A methionine stands at the start of a helix near the amino terminus of the target, Transcription regulator PadR N-terminal domain-containing protein, offering a partner both a flexible nonpolar side chain and a polar backbone. The binder considered here is a helical minibinder of 92 residues.

The target sequence is: MALRRGMLEPVVLATVEHHQRYAGEIAERLRAAGFPVQDGTLHPLLNRLRREGLVVHEWHESPTGPPRKYLTLSEDGRVQLEQFRAYFHTLASMLDSIGR

The starting binder is: SSEEERKAAVKALIEKLYKENVDAIVEGIKVFAEKGGKEGADEAIKIVKDNYKASAKILKKRKTEAANEAIDNLGVMLKLFEILINRAAAKQ

In silico complex, binder last:
Amino acid sequence: MALRRGMLEPVVLATVEHHQRYAGEIAERLRAAGFPVQDGTLHPLLNRLRREGLVVHEWHESPTGPPRKYLTLSEDGRVQLEQFRAYFHTLASMLDSIGR
Amino acid sequence: SSEEERKAAVKALIEKLYKENVDAIVEGIKVFAEKGGKEGADEAIKIVKDNYKASAKILKKRKTEAANEAIDNLGVMLKLFEILINRAAAKQ
């Protein structure tokens, strides 16, 4: 079930768990962590996460250009991220056991 | 319509490729269970990585938002698998 929706959503939610970030910052942090993200994937995904109530947005003024849309994690988004972390830890424990 | 048929075909392709990549992960876990260590981890990762590359090549030809997102989803699956398998190997 989780694999049908993919694992891109939880890693994106993690980037805004503790900090508000705009889309460019989210992409930069994902790529720096080694997660491949193409130009053009992130904006539609972020819009979907907002529509589903997993992130919220706030417009911030920019001294040099148009306002930027900053994203933070909603209550529902935090619940979903915690569920993913629990699943990830379960998988890690299973692999530790199998490798013995 | 023709557009609806095309969208359904892309969706079916994505589902097929997701399943193939999950099957590759299962095969990689079996290899790691048999060999273990860095050698087993590297071999497991190669199996999954090869499937990802083949899937990404196919999906790039579709040039749709759904296909592009699927490429990135599969890439994240590979990266998370690499993290988990390497972590497990390092604890041996």

All structures and effects on binding come from computation, and none from measurement.

The binder's third helix supplies most of the starting interface. Along it, Glu69, Asp72 and Asn73 make polar contacts, Val76, Met77 and Leu80 gather around target Met7, and Leu84 meets the target helix bearing Phe88 and Leu95. The first helix adds contacts near both ends of the target chain. Each candidate makes substitutions in the template, the best binder so far.

The first candidate, p.Gly75Ala + p.Val76Met, is predicted to bind more weakly than the starting design. In the template, Gly75 grazes target Pro36, while Val76 nestles among target Met7, Leu8, Val11 and Phe35. Both substitutions add bulk, so crowding is plausible, but the candidate has no reliable modelled placement in which to check this. Neither is kept.

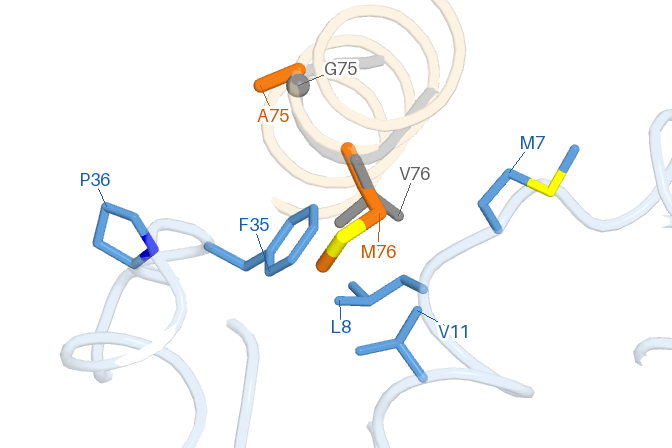
The substitutions p.Gly75Ala + p.Val76Met are shown near target Met7, Leu8, Phe35 and Pro36, with old side chains gray, new ones orange and target residues blue. Throughout, dashed lines are the polar contacts of just the one model drawn; only those that persist from model to model count as bonds in the text.

With p.Leu84Lys + p.Lys91Asn, the binder scores far below the template. Leu84 normally lies against target Phe88, Leu91, Ala92 and Leu95, and Lys91 forms a salt bridge with target Asp96. The new contacts are uncertain, but the pair would bring a charge into a nonpolar patch and remove another from its partner. Either could be costly.

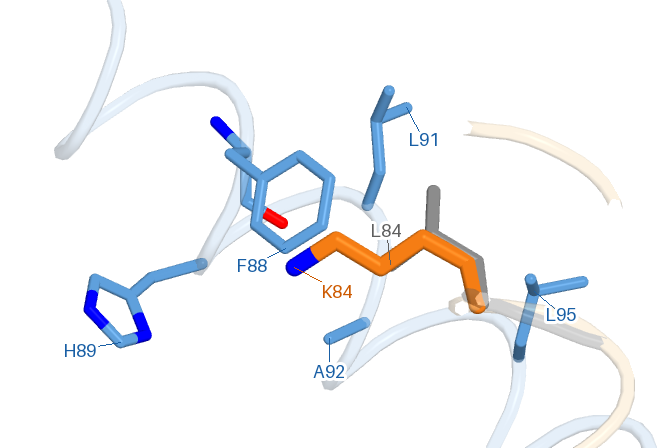
The p.Leu84Lys side chain is overlaid on the template's pose beside target Phe88, Leu91, Ala92 and Leu95.

The exchange p.Arg87Lys + p.Lys91Arg is expected to reduce affinity. Arg91 preserves the salt bridge to target Asp96, and Lys87 loses only the faint contact that arginine made with target Ala92. These small differences do not explain the decline, and the template stands.

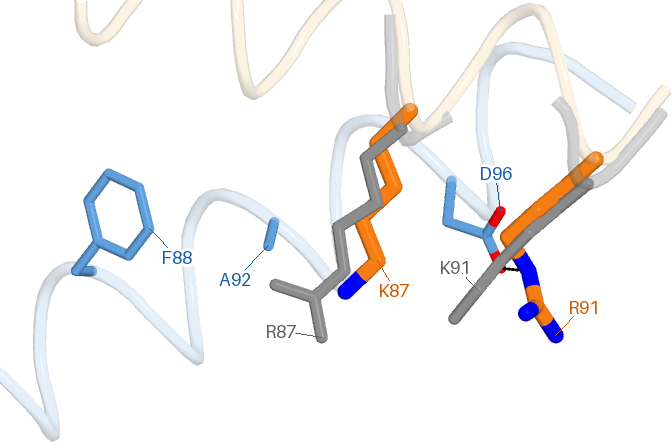
Target Phe88, Ala92 and Asp96 are drawn with p.Arg87Lys + p.Lys91Arg.

Next, p.Asp72Gly + p.Leu80Phe is predicted to weaken binding greatly. The template's Asp72 rests against target Val37 and hydrogen-bonds to target Thr41 and to both the backbone and side chain of target Gln38. Glycine has no side chain to do this work and tends to destabilize helices. Phenylalanine, meanwhile, may be too large for the space Leu80 occupies among target Met7, Phe35 and Phe88. No dependable complex emerges, and the two effects cannot be separated.

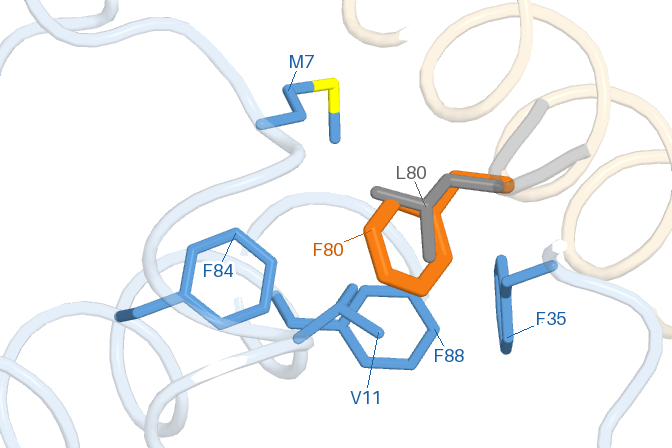
The p.Leu80Phe substitution appears among target Met7, Val11, Phe35, Phe84 and Phe88.

The candidate p.Glu69Tyr + p.Asp72Gln scores below the template. Its position on the target is unresolved, so the argument rests on the old contacts. Tyrosine cannot reproduce the salt bridge from Glu69 to target Arg48, and glutamine, longer than aspartate and neutral, may fit the hydrogen bonds to target Gln38 and Thr41 less well.

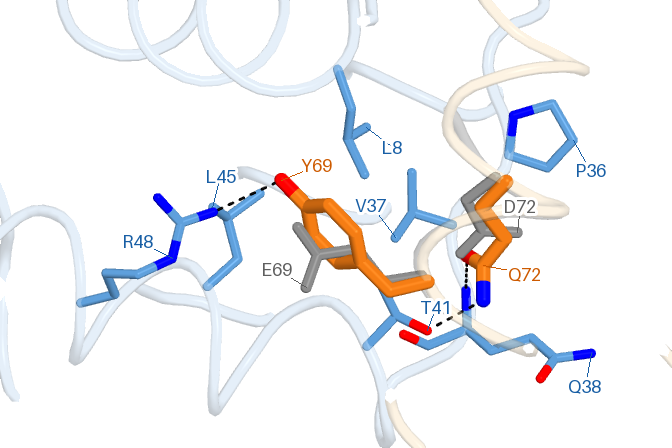
This view shows p.Glu69Tyr + p.Asp72Gln with target Val37, Gln38, Thr41 and Arg48.

A binder carrying p.Tyr18Gln + p.Met77Asp is predicted to bind much more tightly. In the first helix, Tyr18 leaned on target Arg4, whereas Gln18 only skims target Arg4, Arg5 and Gly6. In the third, the packing of Met77 against target Met7 gives way to a hydrogen bond from Asp77 to that residue's backbone. Backbone amides at the start of a helix lack their usual partners, so a carboxylate may be especially suitable here, although the gain cannot be assigned to either substitution alone. Both enter the template.

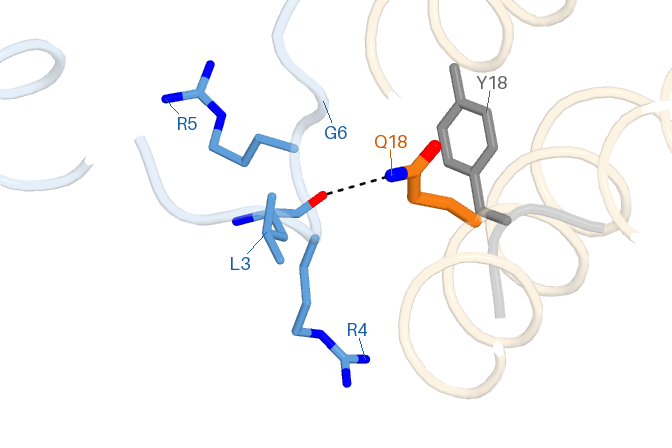
The p.Tyr18Gln substitution is shown beside target Leu3, Arg4, Arg5 and Gly6.

Against this new template, p.Phe32Leu + p.Ala33Gly is expected to reduce affinity. Both first-helix positions retain their contacts, residue 32 against target Gly99 and residue 33 lightly against target Ile98, so the cause is not evident. Leucine may cover the target backbone less well than a flat ring, or glycine may loosen the binder's helix.

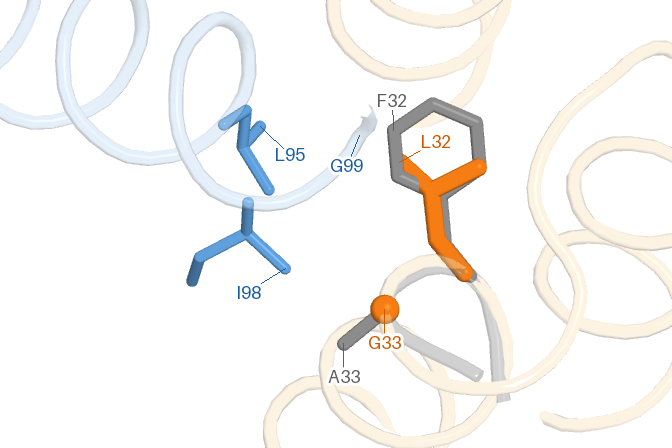
Target Leu95, Ile98 and Gly99 accompany p.Phe32Leu + p.Ala33Gly.

The pair p.Glu65Gly + p.Glu69Pro scores far below the template. Gly65 gives up the contact with target Pro44, and Pro69 still meets target Thr41 but cannot pair with target Arg48. Elsewhere, Asn68 and Asp77 gain packing against target Gln38 and Gly6, respectively, while Val76 parts from target Val11. The lost salt bridge and the presence of two poor helix formers in the main binding helix are both likely burdens.

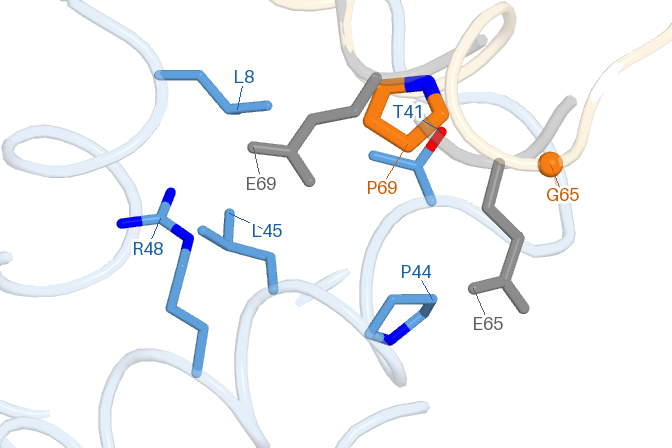
The substitutions p.Glu65Gly + p.Glu69Pro are drawn with target Thr41, Pro44 and Arg48.

Introducing p.Glu69Lys + p.Leu84Phe is predicted to weaken binding sharply, and leaves the bound arrangement in doubt. The template's Glu69 lies near the like charge of target Glu9, which might seem to invite a lysine, but reversing the charge also turns attraction to target Arg48 into repulsion. At binder position 84, phenylalanine remains nonpolar yet may be the wrong shape for the patch that leucine fills.

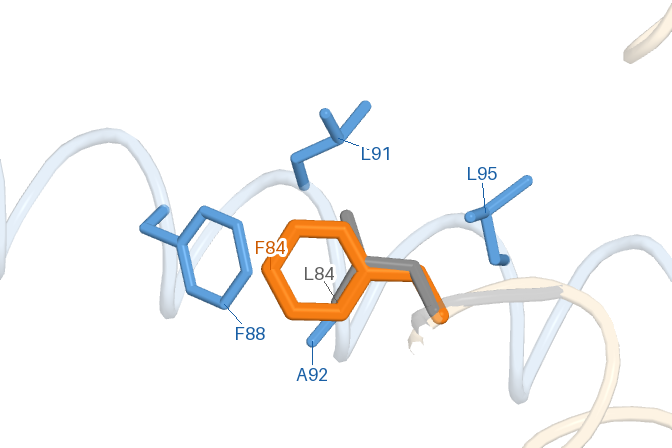
The p.Leu84Phe side chain is superimposed on the template's pose near target Phe88, Leu91, Ala92 and Leu95.

The candidate p.Phe32Thr + p.Asn73Met is predicted to bind far more weakly. In the template, Asn73 hydrogen-bonds to the backbone of target Met7 and Leu8, a role that a methionine side chain cannot take over. Threonine also offers target Gly99 much less surface than Phe32 does. Both explanations are inferences, since the candidate cannot be placed with confidence.

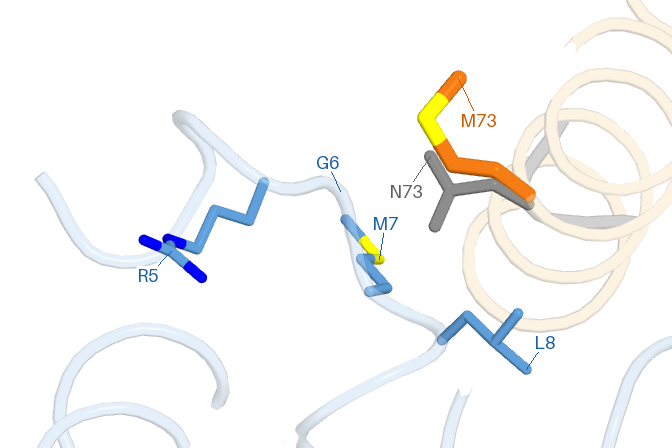
Target Arg5, Gly6, Met7 and Leu8 are shown around p.Asn73Met.

With p.Ala33Gly + p.Ile71Leu, predicted binding is essentially unchanged. Before and after, binder residues 33 and 71 merely brush target Ile98 and Gln38, respectively. Ile29 gains a contact with target Met94 as Val76 loses one with target Val11. The template is retained, but the apparent tolerance of Gly33 suggests that Leu32 was the liability when those two appeared together.

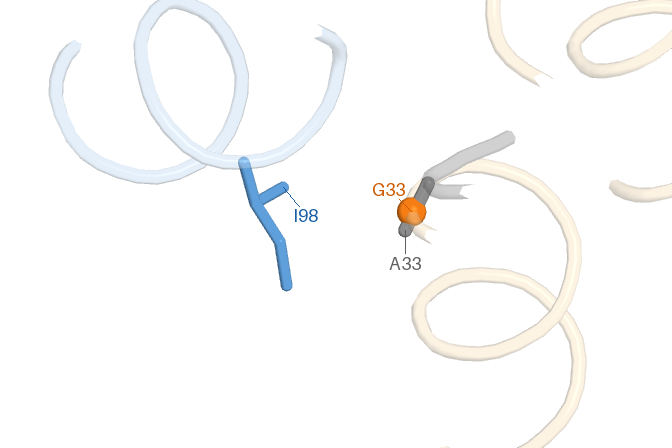
The p.Ala33Gly substitution is drawn next to target Ile98.

The combination p.Gln18Met + p.Val76Glu is expected to reduce affinity substantially. Gln18 has only glancing contacts to lose, whereas Val76 occupies the nonpolar hollow lined by target Met7, Leu8, Val11 and Phe35. Burying a carboxylate there would strip it of water without supplying a countercharge. This is a likely cause, though it is not tested alone and no trustworthy complex is available.

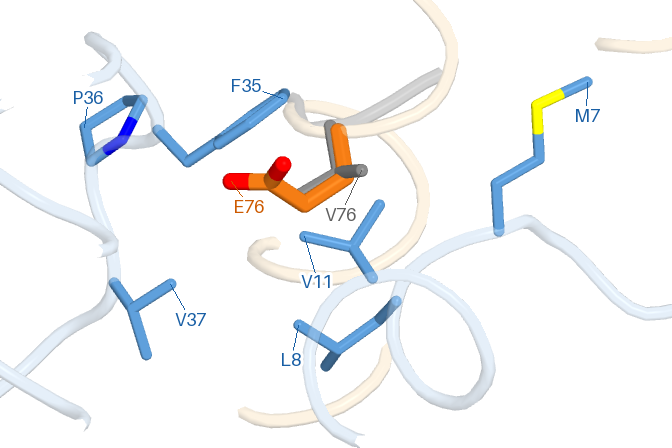
The p.Val76Glu side chain is laid onto the template's pose among target Met7, Leu8, Val11 and Phe35.

Adding p.Lys19Glu + p.Asn68Arg is predicted to strengthen binding. Asn68 made a backbone hydrogen bond with target Gln38; the longer Arg68 lies along target Gln38 and Gly40 and hydrogen-bonds to the latter's backbone. Binder Ile29 also picks up target Met94. Arginine's reach offers a plausible explanation, but residue 19, despite making no persistent target contact in either form, could contribute through charge or helix stability. Both substitutions are carried forward.

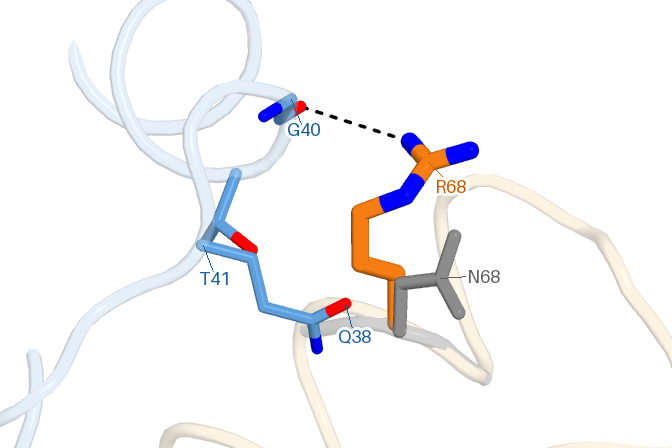
Target Gln38, Gly40 and Thr41 are shown with p.Asn68Arg.

The candidate p.Ile71Leu + p.Val76Ile scores far below the updated template. Leu71 slips out of contact, and Ile76 keeps valine's neighbors, but the binder as a whole shifts. Its Val22, Ile29 and Lys79 lose their respective contacts with target Leu3, Met94 and Gly34. Because Leu71 appeared harmless earlier, the extra carbon at position 76 is the likelier cause: in a snug hollow, even a small addition can displace distant parts of an interface.

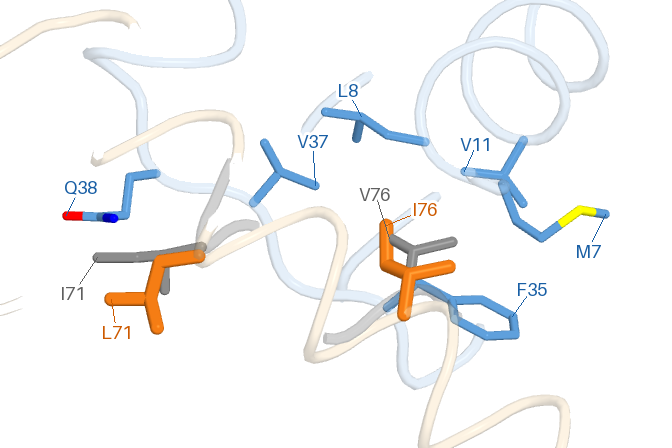
The substitutions p.Ile71Leu + p.Val76Ile appear with target Met7, Leu8, Val11, Phe35 and Gln38.

A binder with p.Gln18Asn + p.Arg68Phe is predicted to bind much more weakly. Asn18 loses a marginal contact with target Arg5. Phe68 only grazes target Gln38 and Thr41, the hydrogen bond to target Gly40 disappears, and binder Asp72 loses a hydrogen bond to target Gln38. An aromatic ring thus seems to support this polar network poorly, although the change at position 18 may share the cost.

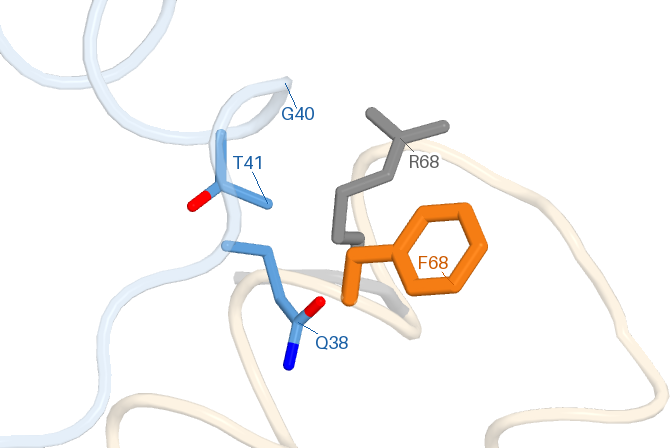
The p.Arg68Phe substitution is viewed beside target Gln38, Gly40 and Thr41.

The pair p.Phe32Leu + p.Asp72Glu is expected to reduce affinity greatly. Glu72 still bonds to the backbone of target Gln38 but loses the hydrogen bonds to the side chains of target Gln38 and Thr41. Leu32 leaves target Gly99 for faint contacts with target Leu95 and Ile98. Although Val22 gains target Arg4, binder Ile29, Arg68 and Leu80 lose packing against target Met94, Gln38 and Phe88, respectively. Glutamate probably holds the right charge at the wrong distance, and Leu32 may add to the penalty. Neither is kept.

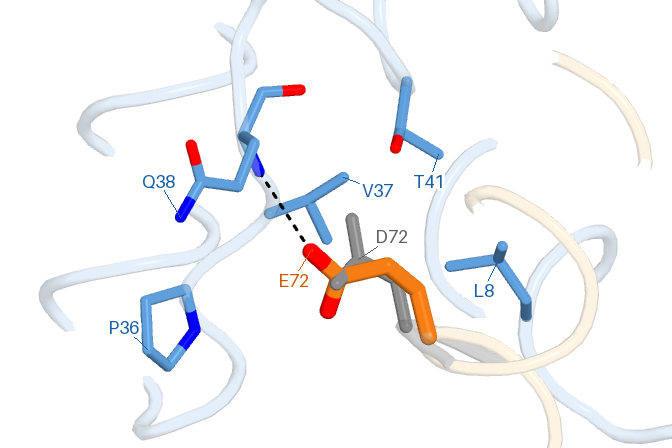
Target Val37, Gln38 and Thr41 are drawn around p.Asp72Glu.

The best design overall is therefore p.Tyr18Gln + p.Lys19Glu + p.Asn68Arg + p.Met77Asp. It scores far above the starting binder, and its interface is predicted with confidence.

Its sequence is: SSEEERKAAVKALIEKLQEENVDAIVEGIKVFAEKGGKEGADEAIKIVKDNYKASAKILKKRKTEAAREAIDNLGVDLKLFEILINRAAAKQ

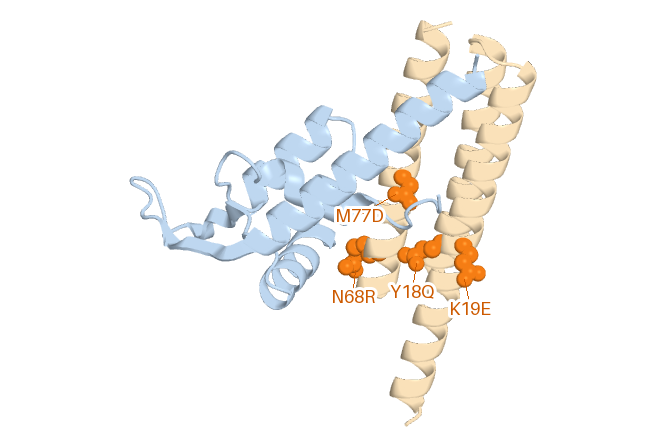
The whole final complex is shown with the target pale blue, the binder pale orange and the side chains that differ from the start as orange spheres.

For this target, the predictions favor a helix that combines closely fitted nonpolar side chains with polar groups able to reach exposed backbone. Binder Val76 and Leu80 fill the surface around target Met7 and Phe35, while Ile29, Leu84, Ile85 and Ala88 gather at target Leu95 and Phe32 covers target Gly99. Binder Asn73 and Asp77 bond to the backbone where the target's Met7 helix begins, and a long Arg68 and a short Asp72 engage the target from Gln38 to Thr41. Salt bridges from Glu69 to target Arg48 and from Lys91 to target Asp96 flank these contacts. The support for Asp77 comes jointly with Gln18, and the gain with Arg68 comes jointly with Glu19.

Because substitutions come in pairs, the cautions are also inferences. The predictions disfavor extra bulk at binder positions 76, 80 and 84, charge at 76 or 84, a smaller residue at 32, loss of the acid at 69, and glycine or proline along the contact face of the third helix. Peripheral positions 33 and 71 appear more forgiving. Near the center, chemical similarity is a poor guide, and the models favor valine over isoleucine at 76 and aspartate over glutamate at 72.